Scientist: How does a small helical binder cover a surface where oily side chains lie among charges of both signs? That is the problem posed by our target, the SMODS-associated and fused to various effectors domain-containing protein.

The target sequence is: MTNKFTLGLCQKRHDIKAVDTYIFNDGDIKFPIDPQMLRTTVAKRFHDLGIKQGADLTLFVTGLTPALTAVIRICFKNSITLTLMHYDNDSGNYIPDKIFTGNDVCYDIEYPAWVACP

The starting minibinder is: YNDDDISEDVFDEFVQIIAERRDLRKEGKLEKKKKELIKYIEENYDPKKNKIAKIFLKILKKL

Predicted starting complex, target first:
């Protein structure tokens, strides 16, 4: 059972060797940017990849900030642990940044205000 | 799902700070942005009654 996922955010012309799967493939983002459509795309992609409530996502950050905000929002609403991997030009490495755990955003302690749909 | 107890503007700013965290830190603006949003949430919501506000504050203070 896979509960841990490693993805790239936006597919670039030069793929990241550490990932072979992206949330937004080339051409998936239409201009002008529509934040609601981005969130819908993320939710559909998570569903297609089997990423469910309570998952653990490591995300290599590439591309557009609006694509990233869409993912953060969906992860928050679905209690998905989120770690961002940022490219550091000085070291030439991707640097982890753990944003929150599913427990940090867990709403089933007392009152789950945001229930993730499977 | 229902987040009626917290405004979309607050949620948008919350996710924006997270998305830009690294740039904000490099520019020396991260702590100001965090403090401004924390203050706004504490002034406009009661964390004892609003679970989402409580979670936002918990995460913001750890960033």
């Amino acid at each position: 059972m896979t509960n841990k996922f490693t993805l790239g955010l936006c597919q670039k012309r030069h793929d990241i060797k550490a990932v072979d799967t992206y949330i937004f493939n080339d051409g998936d983002i239409k201009f002008p940017i529509d934040p609601q459509m981005l969130r819908t795309t993320v939710a559909k992609r998570f569903h297609d990849l089997g990423i469910k409530q309570g998952a653990d996502l490591t995300l290599f950050v590439t591309g557009l900030t609006p694509a990233l905000t869409a993912v953060i929002r969906i992860c928050f609403k679905n209690s998905i642990t989120l770690t961002l991997m940022h490219y550091d030009n000085d070291s030439g490495n991707y640097i982890p940044d753990k944003i929150f755990t599913g427990n940090d955003v867990c709403y089933d302690i007392e009152y789950p205000a945001w229930v993730a749909c499977p | 799902y229902n987040d009626d107890d917290i405004s979309e503007d607050v949620f948008d700013e919350f996710v924006q700070i997270i998305a830009e965290r690294r740039d904000l830190r490099k520019e020396g603006k991260l702590e100001k942005k965090k403090k401004e949003l924390i203050k706004y949430i504490e002034e406009n919501y009661d964390p004892k009654k609003n679970k989402i506000a409580k979670i936002f504050l918990k995460i913001l203070k750890k960033l």

Colleague: The structures and binding effects we discuss all come from prediction, not measurement. Mutations are always in the binder, and the residues they touch are the target's.

Scientist: The starting design is the current lead. Its loop residue Asp3 has no lasting contact, while Arg22 in helix 1 touches His86, hydrogen-bonds to the Tyr87 backbone and pairs with Asp88. Would you estimate that Asp3→Phe/Arg22→Val strengthens, weakens or preserves binding?

Colleague: Preserves it, by this estimate, so the lead stays. The binder shifts, Phe3 meets Phe76, Lys77 and Tyr107, and Val22 keeps only His86. New packing may offset the lost polar bonds.

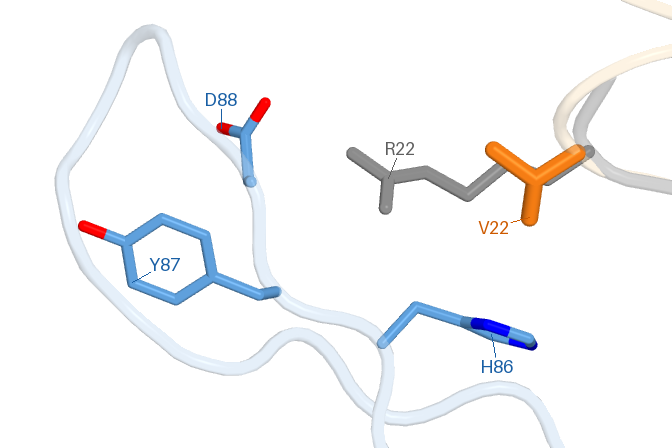
Arg22→Val near target His86, Tyr87 and Asp88, with the old side chain gray, the new one orange and target residues blue. Only one of the repeated predictions is pictured each time, with dashes for its possible hydrogen bonds; the text follows the consensus of the predictions, so the two can differ.

Scientist: Loop Asp5 and helix 3's Lys51 have no stable partners, while Ile55 rests on Phe76 and Val105. True or false: Asp5→Ser/Lys51→Arg/Ile55→Ser would favor binding.

Colleague: True, as predicted, and this candidate becomes the lead. Ser5 stays free, Arg51 grazes Cys106 and Asp108, and Ser55 keeps Phe76 while hydrogen-bonding to the Asp104 backbone. Binder Ile52 and Ile59 gain packing too. Helix 3 may sit closer, though no single mutation can take the credit.

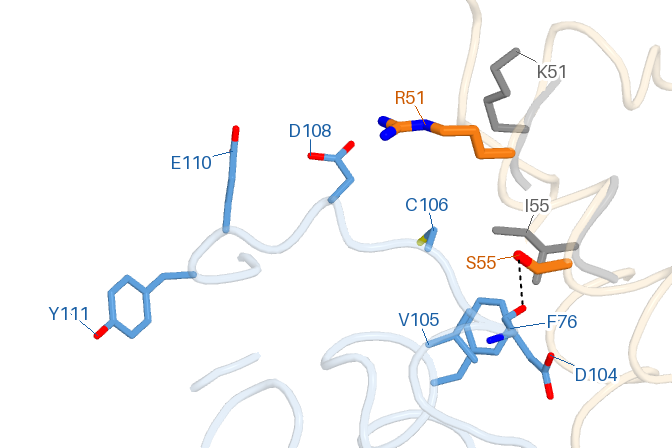
Ile55→Ser and Lys51→Arg with target Phe76, Asp104, Val105, Cys106 and Asp108.

Scientist: Val15 in helix 1 nestles against Thr69, Ile72 and Arg73, and Lys58 in helix 3 pairs with Asp104. Would Val15→Asp/Lys58→Arg disrupt binding?

Colleague: Yes, predicted binding is severely disrupted, and the binder cannot be placed reliably. I suspect the cost of burying a charge against Ile72, since the other mutation is conservative.

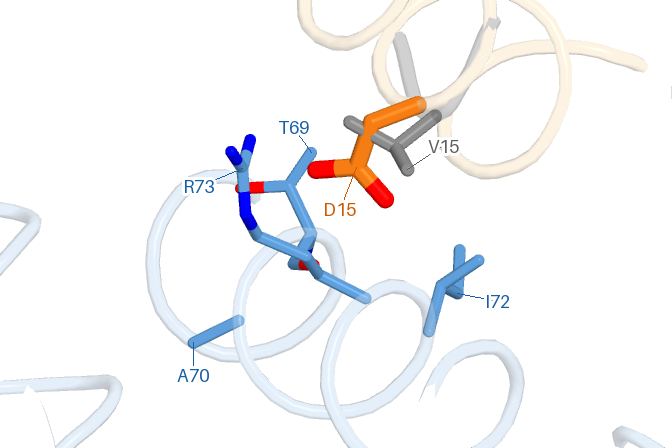
Val15→Asp, overlaid on the earlier pose, with target Thr69, Ile72 and Arg73.

Scientist: Arg21 in helix 1 forms a salt bridge with Asp97, and Phe56 in helix 3 leans on Phe76. What is the expected outcome of Arg21→Trp/Phe56→Trp?

Colleague: Probably greatly diminished binding. Trp21 hydrogen-bonds to Asp97, but Trp56 hardly reaches Phe76. Despite new contacts along helix 1, binder Ile52 and Ser55 lose Phe76, and Ile59 loses Phe100. The extra bulk may pry helix 3 away.

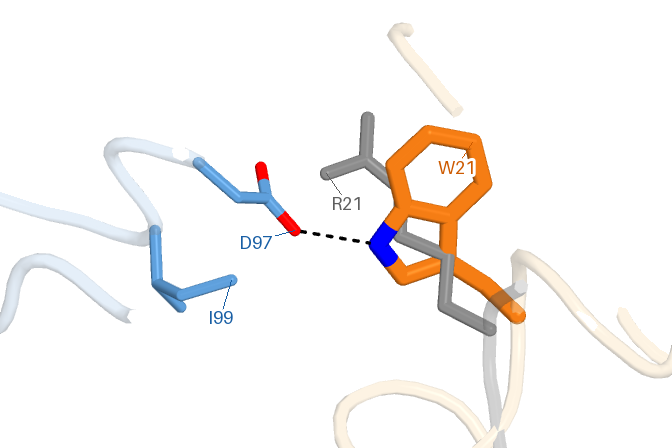
Arg21→Trp beside target Asp97 and Ile99.

Scientist: Asp4 in the loop makes no persistent contact. What is your best estimate for Asp4→Asn?

Colleague: Binding is preserved, by this estimate, and the lead keeps Asp4. Asn4 finds no partner either, so this charge seems unimportant.

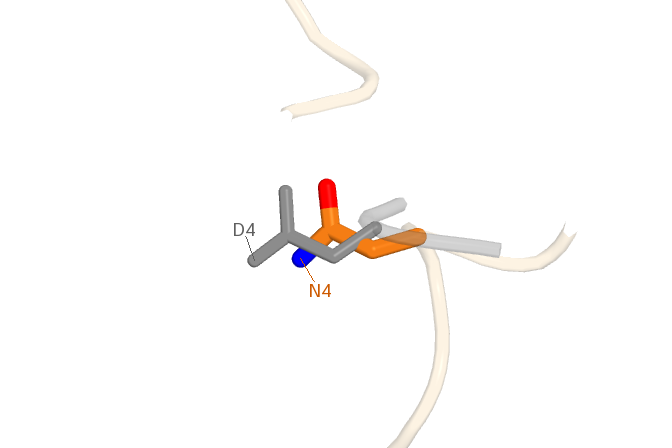
Asp4→Asn, with no target residue near enough to draw.

Scientist: Ile52 in helix 3 touches Phe76 and Cys106. True or false: Ile52→Thr would favor binding over the current lead.

Colleague: True, in the prediction, and it is carried forward. Thr52 retains Phe76, while the distant binder Arg22 gains a salt bridge to Asp88. A smaller, more polar branched residue may suit the edge of the hydrophobic patch, though the local contacts don't establish why.

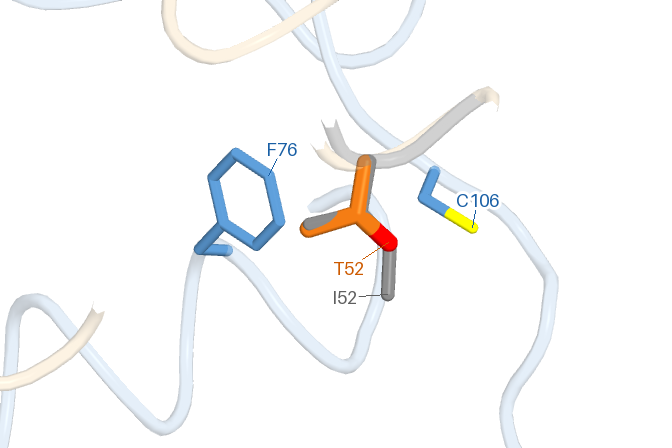
Ile52→Thr beside target Phe76 and Cys106.

Scientist: Arg51 now pairs with Asp108, and Ser55 contacts Phe76 and the Asp104 backbone. Would Arg51→Lys/Ser55→Val disrupt binding?

Colleague: Yes, modelled binding weakens. Lys51 only brushes Cys106. Val55 sits against Phe76 and Val105 but has no hydroxyl to offer the backbone, and binder Lys58 loses its packing against Asp104. Losing the salt bridge, the hydrogen bond or both could explain it.

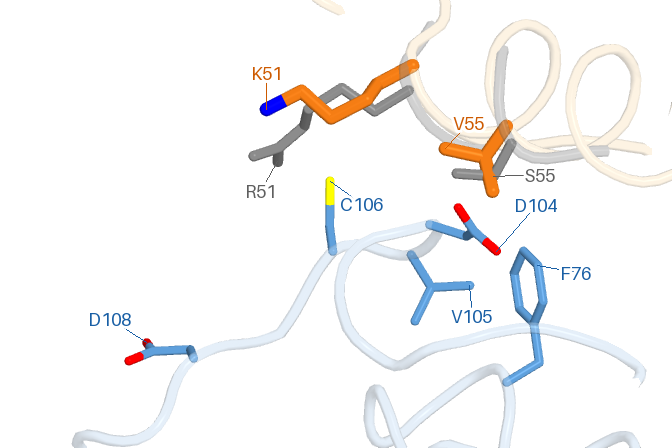
Ser55→Val and Arg51→Lys with target Phe76, Asp104, Val105, Cys106 and Asp108.

Scientist: Glu8 in helix 1 pairs with Arg73, Arg21 pairs with Asp97, and Thr52 touches Phe76. What do you expect from Glu8→Asp/Arg21→Tyr/Thr52→Asp?

Colleague: Much weaker binding is expected. Asp8 keeps its bridge, Tyr21 hydrogen-bonds to Asp97 and touches Ile99, and Asp52 adds a bridge to Lys77. However, binder Arg22 and Arg51 lose theirs. A carboxylate against Phe76 may also cost more in lost hydration than its new pairing repays.

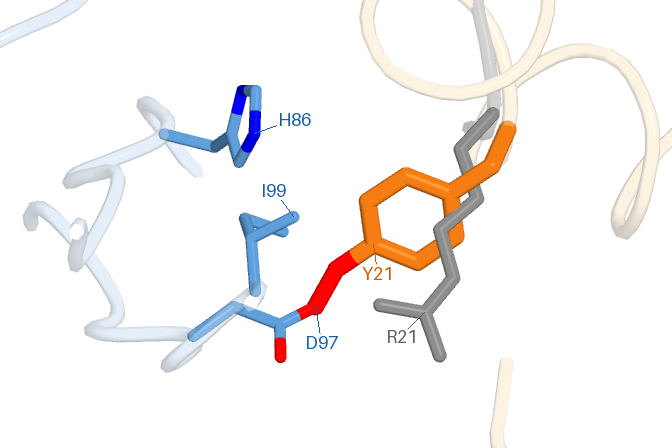
Arg21→Tyr with target His86, Asp97 and Ile99.

Scientist: Ala19 in helix 1 meets Leu68, while Arg21 and Arg51 hold Asp97 and Asp108. Does Ala19→Trp/Arg21→His/Arg51→His strengthen, weaken or preserve binding?

Colleague: Weakens it greatly, by this estimate. Trp19 spans Thr65 and Leu68, His21 hydrogen-bonds to Asp97, and His51 rests on Cys106. Binder Val15 loses Arg73, and Arg22 loses Asp88. Mostly neutral histidine replaces neither salt bridge, and tryptophan may crowd helix 1, but the effects are entangled.

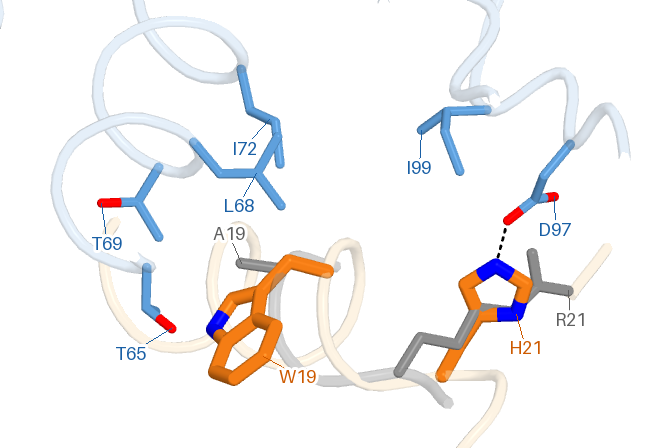
Ala19→Trp and Arg21→His with target Thr65, Leu68, Asp97 and Ile99.

Scientist: Asp12 in helix 1 pairs with Arg73, as Arg51 does with Asp108. True or false: Asp12→Gln/Arg51→Tyr would favor binding.

Colleague: False; it is predicted to disfavor binding strongly. Neither new residue holds a contact, the binder shifts, and its Arg22 and Thr52 lose Asp88 and Phe76, respectively. Removing a charge pair from each contacting helix plausibly loosens the whole interface.

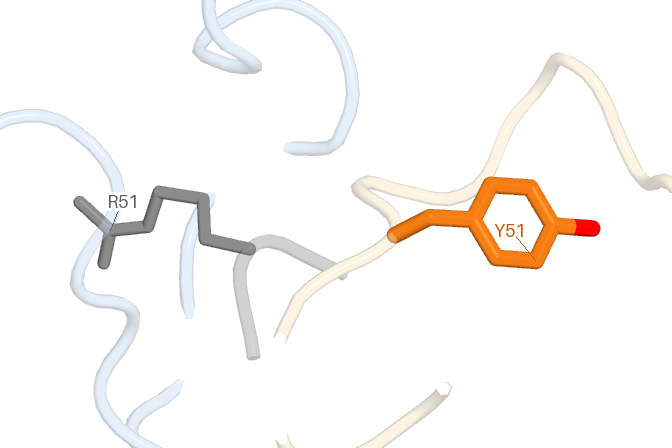
Arg51→Tyr, with the old binder overlaid on the new pose and no target residue near enough to draw.

Scientist: Tyr1 in the loop has no regular partner, and Arg21 lies against Asp97 in a salt bridge. Would Tyr1→Asn/Arg21→Lys disrupt binding?

Colleague: No, it enhances predicted binding, and this candidate takes the lead. Asn1 stays free and Lys21 keeps the bridge, while binder Arg22 loses its own to Asp88. These contacts don't explain the gain.

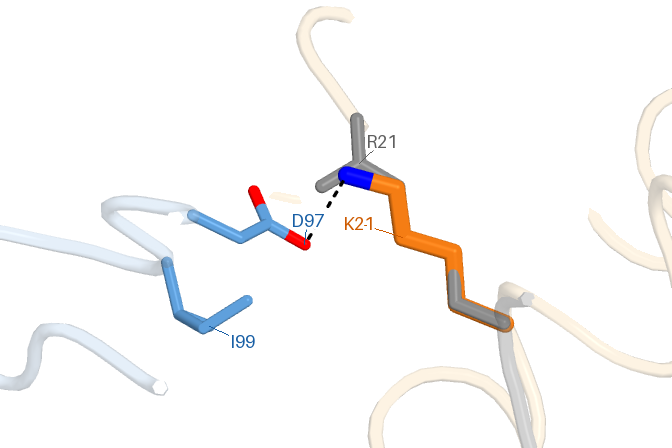
Arg21→Lys beside target Asp97 and Ile99.

Scientist: Phe14 in helix 1 presses against Phe76. What is the expected outcome of Phe14→Met?

Colleague: Probably diminished binding. Met14 still reaches Phe76, but binder Thr52 and Ser55 lose that ring, and Val15 loses Arg73. The rigid aromatic side chain seems to organize the packing around it.

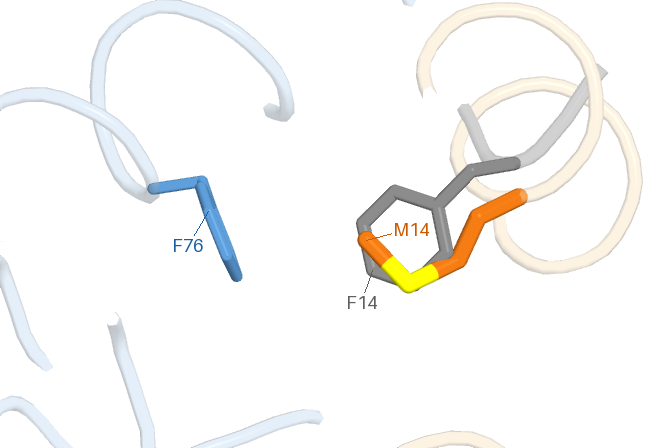
Phe14→Met beside target Phe76.

Scientist: Lys21 pairs with Asp97. Would you estimate that Lys21→Ala strengthens, weakens or preserves binding?

Colleague: Preserves it, by this estimate, and the lead keeps lysine. Ala21 has no lasting contact, so the bridge looks dispensable. The earlier losses with aromatic residues here therefore probably reflect their bulk or the accompanying mutations.

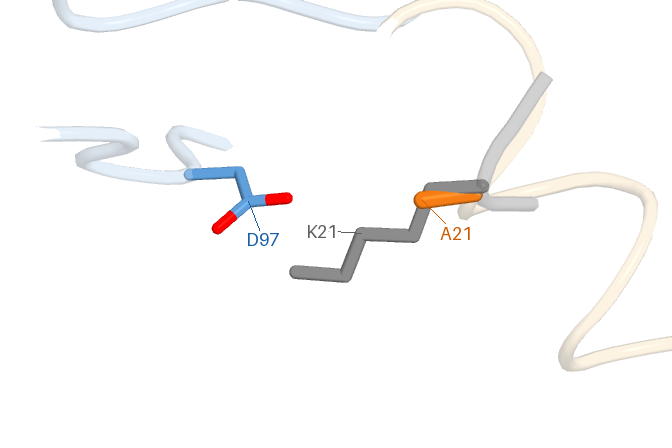
Lys21→Ala beside target Asp97.

Scientist: Along helix 1, Val15 touches Thr69, Ile72 and Arg73, Ile18 touches Ile72 and Ile99, and Ala19 touches Leu68. True or false: Val15→Thr/Ile18→Tyr/Ala19→Glu would favor binding.

Colleague: False; computed binding is far poorer, with no trustworthy placement to inspect. Adding polarity, bulk and charge together probably spoils the fit to this largely hydrophobic stretch.

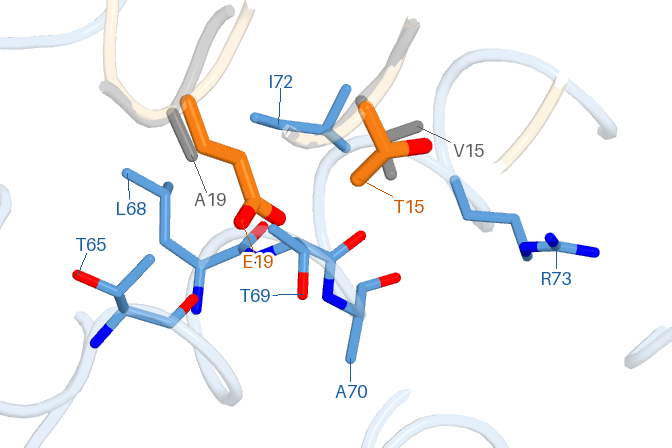
Ala19→Glu and Val15→Thr, overlaid on the earlier pose, with target Leu68, Thr69, Ile72 and Arg73.

Scientist: Glu8 pairs with Arg73, nearby Phe11 covers Arg73, Phe76 and Lys77, and Lys62 in helix 3 pairs with Asp104. Would Glu8→Trp/Phe11→Trp/Lys62→Arg disrupt binding?

Colleague: Yes, predicted binding falls. Trp11 and Arg62 keep the same partners, while Trp8 lies against Arg39 and Arg73. Trading a salt bridge for packing is a plausible cause, though it isn't isolated.

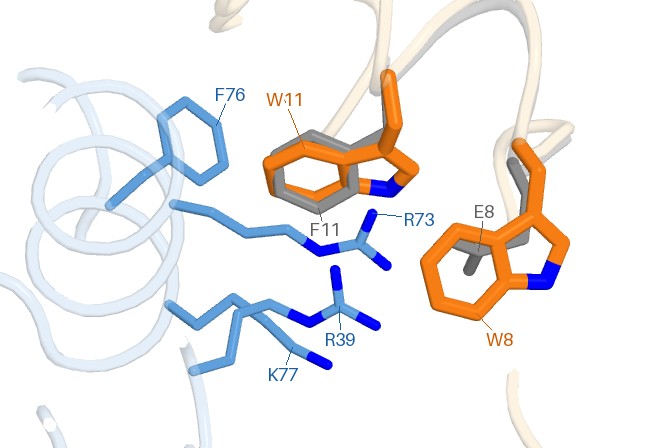
Phe11→Trp and Glu8→Trp with target Arg39, Arg73, Phe76 and Lys77.

Scientist: In helix 1, Glu8 holds Arg73 and Glu20 skims Thr65. Ile59 in helix 3 contacts Phe76, Phe100 and Asp104. What should we expect from Glu8→Asp/Glu20→Lys/Ile59→Glu?

Colleague: Sharply diminished binding is expected. Asp8 and Lys20 keep the old contacts. Glu59 retains Phe100 but puts a negative charge near Asp104, so repulsion is a likely cause. Binder Ile18 gains Phe100, but Arg51 loses Asp108 and Thr52 loses Phe76.

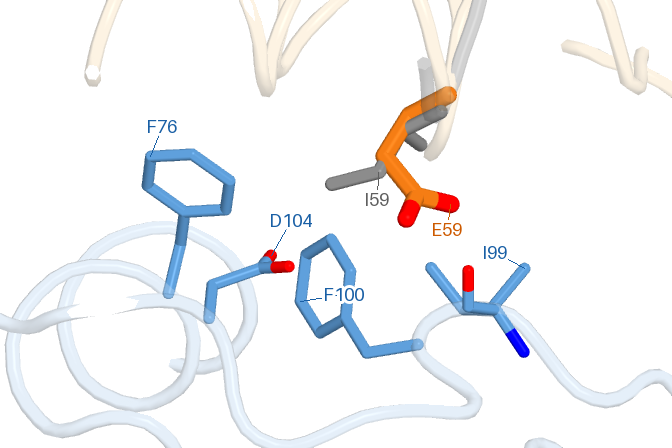
Ile59→Glu with target Phe76, Ile99, Phe100 and Asp104.

Scientist: The current lead has Phe14 against Phe76. What is your best estimate for Phe14→Leu?

Colleague: It weakens binding, by this estimate. Leu14 scarcely reaches Phe76, and binder Thr52 and Ser55 lose it, as they do with methionine. Hydrophobicity alone apparently cannot replace the ring's shape and reach.

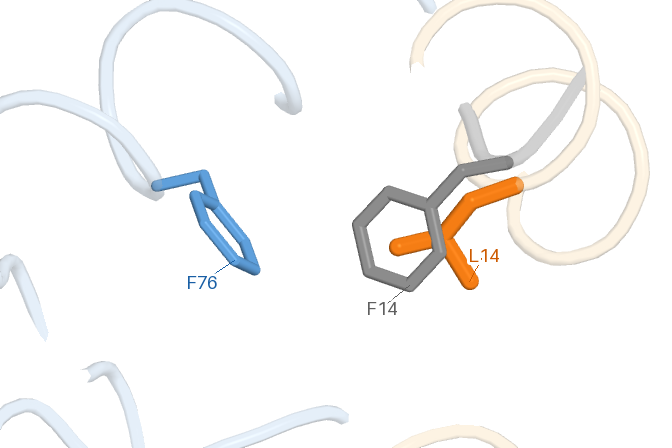
Phe14→Leu beside target Phe76.

Scientist: Ala19 rests on Leu68, while Arg51 touches Cys106 and pairs with Asp108. True or false: Ala19→Ser/Arg51→Phe would favor binding.

Colleague: False; predicted binding drops steeply. Ser19 keeps Leu68 and Phe51 keeps Cys106, but the Asp108 bridge disappears, although binder Arg22 regains Asp88. Every candidate that replaces Arg51 fares worse, suggesting that its bridge matters, but each carries other mutations too.

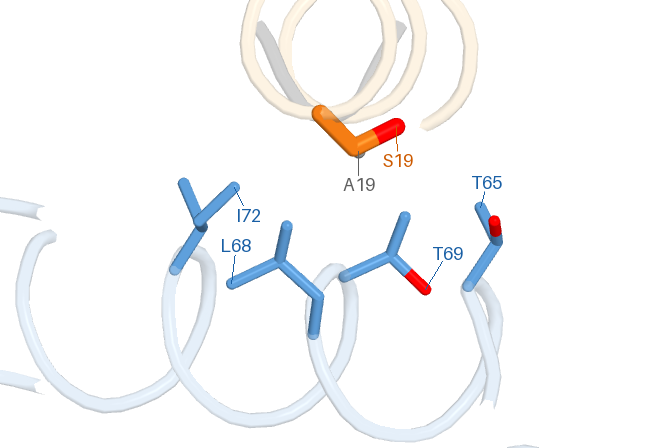
Ala19→Ser with target Thr65, Leu68, Thr69 and Ile72.

Scientist: Which design comes out best overall?

Colleague: The one carrying Tyr1→Asn/Asp5→Ser/Arg21→Lys/Lys51→Arg/Ile52→Thr/Ile55→Ser, which is predicted to bind far better than the start. In its confidently modelled interface, binder Thr52 also hydrogen-bonds to Tyr107, and Ser55 to the backbones of both Asp104 and Cys106.

Its sequence is: NNDDSISEDVFDEFVQIIAEKRDLRKEGKLEKKKKELIKYIEENYDPKKNRTAKSFLKILKKL

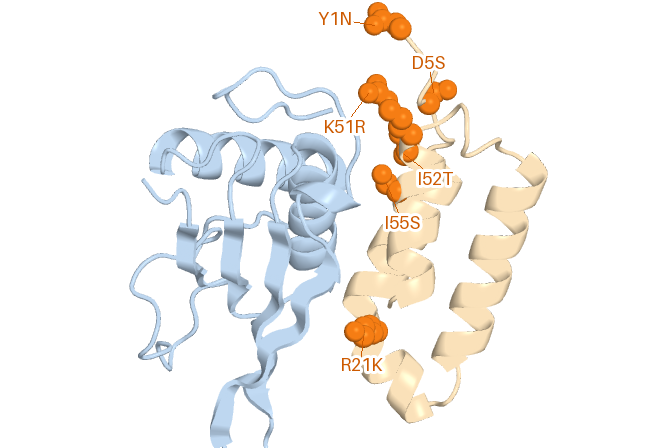
The final complex, with the target pale blue, the binder pale orange and side chains that differ from the start as orange spheres.

Scientist: So what does this target want from a binder?

Colleague: The predictions favor a hydrophobic center, with binder Phe11, Phe14, Phe56 and Ile59 surrounding target Phe76. The evidence is cleanest at position 14, where phenylalanine beats both methionine and leucine. Beside these, nonpolar Val15, Ile18 and Ala19 cover target Leu68, Ile72 and Ile99.

At the rim, they favor small hydroxyl-bearing residues at binder positions 52 and 55, along with complementary charges: acids at 8 and 12 for target Arg73, arginine at 51 for Asp108, and lysines at 58 and 62 for Asp104. The salt bridges from binder positions 21 and 22 appear optional.

They argue against acids at 15, 19, 52 or 59, tryptophan at 19 or 56, and giving up the charge pairs with target Arg73 and Asp108. Those warnings come from combined mutations, so each remains an inference.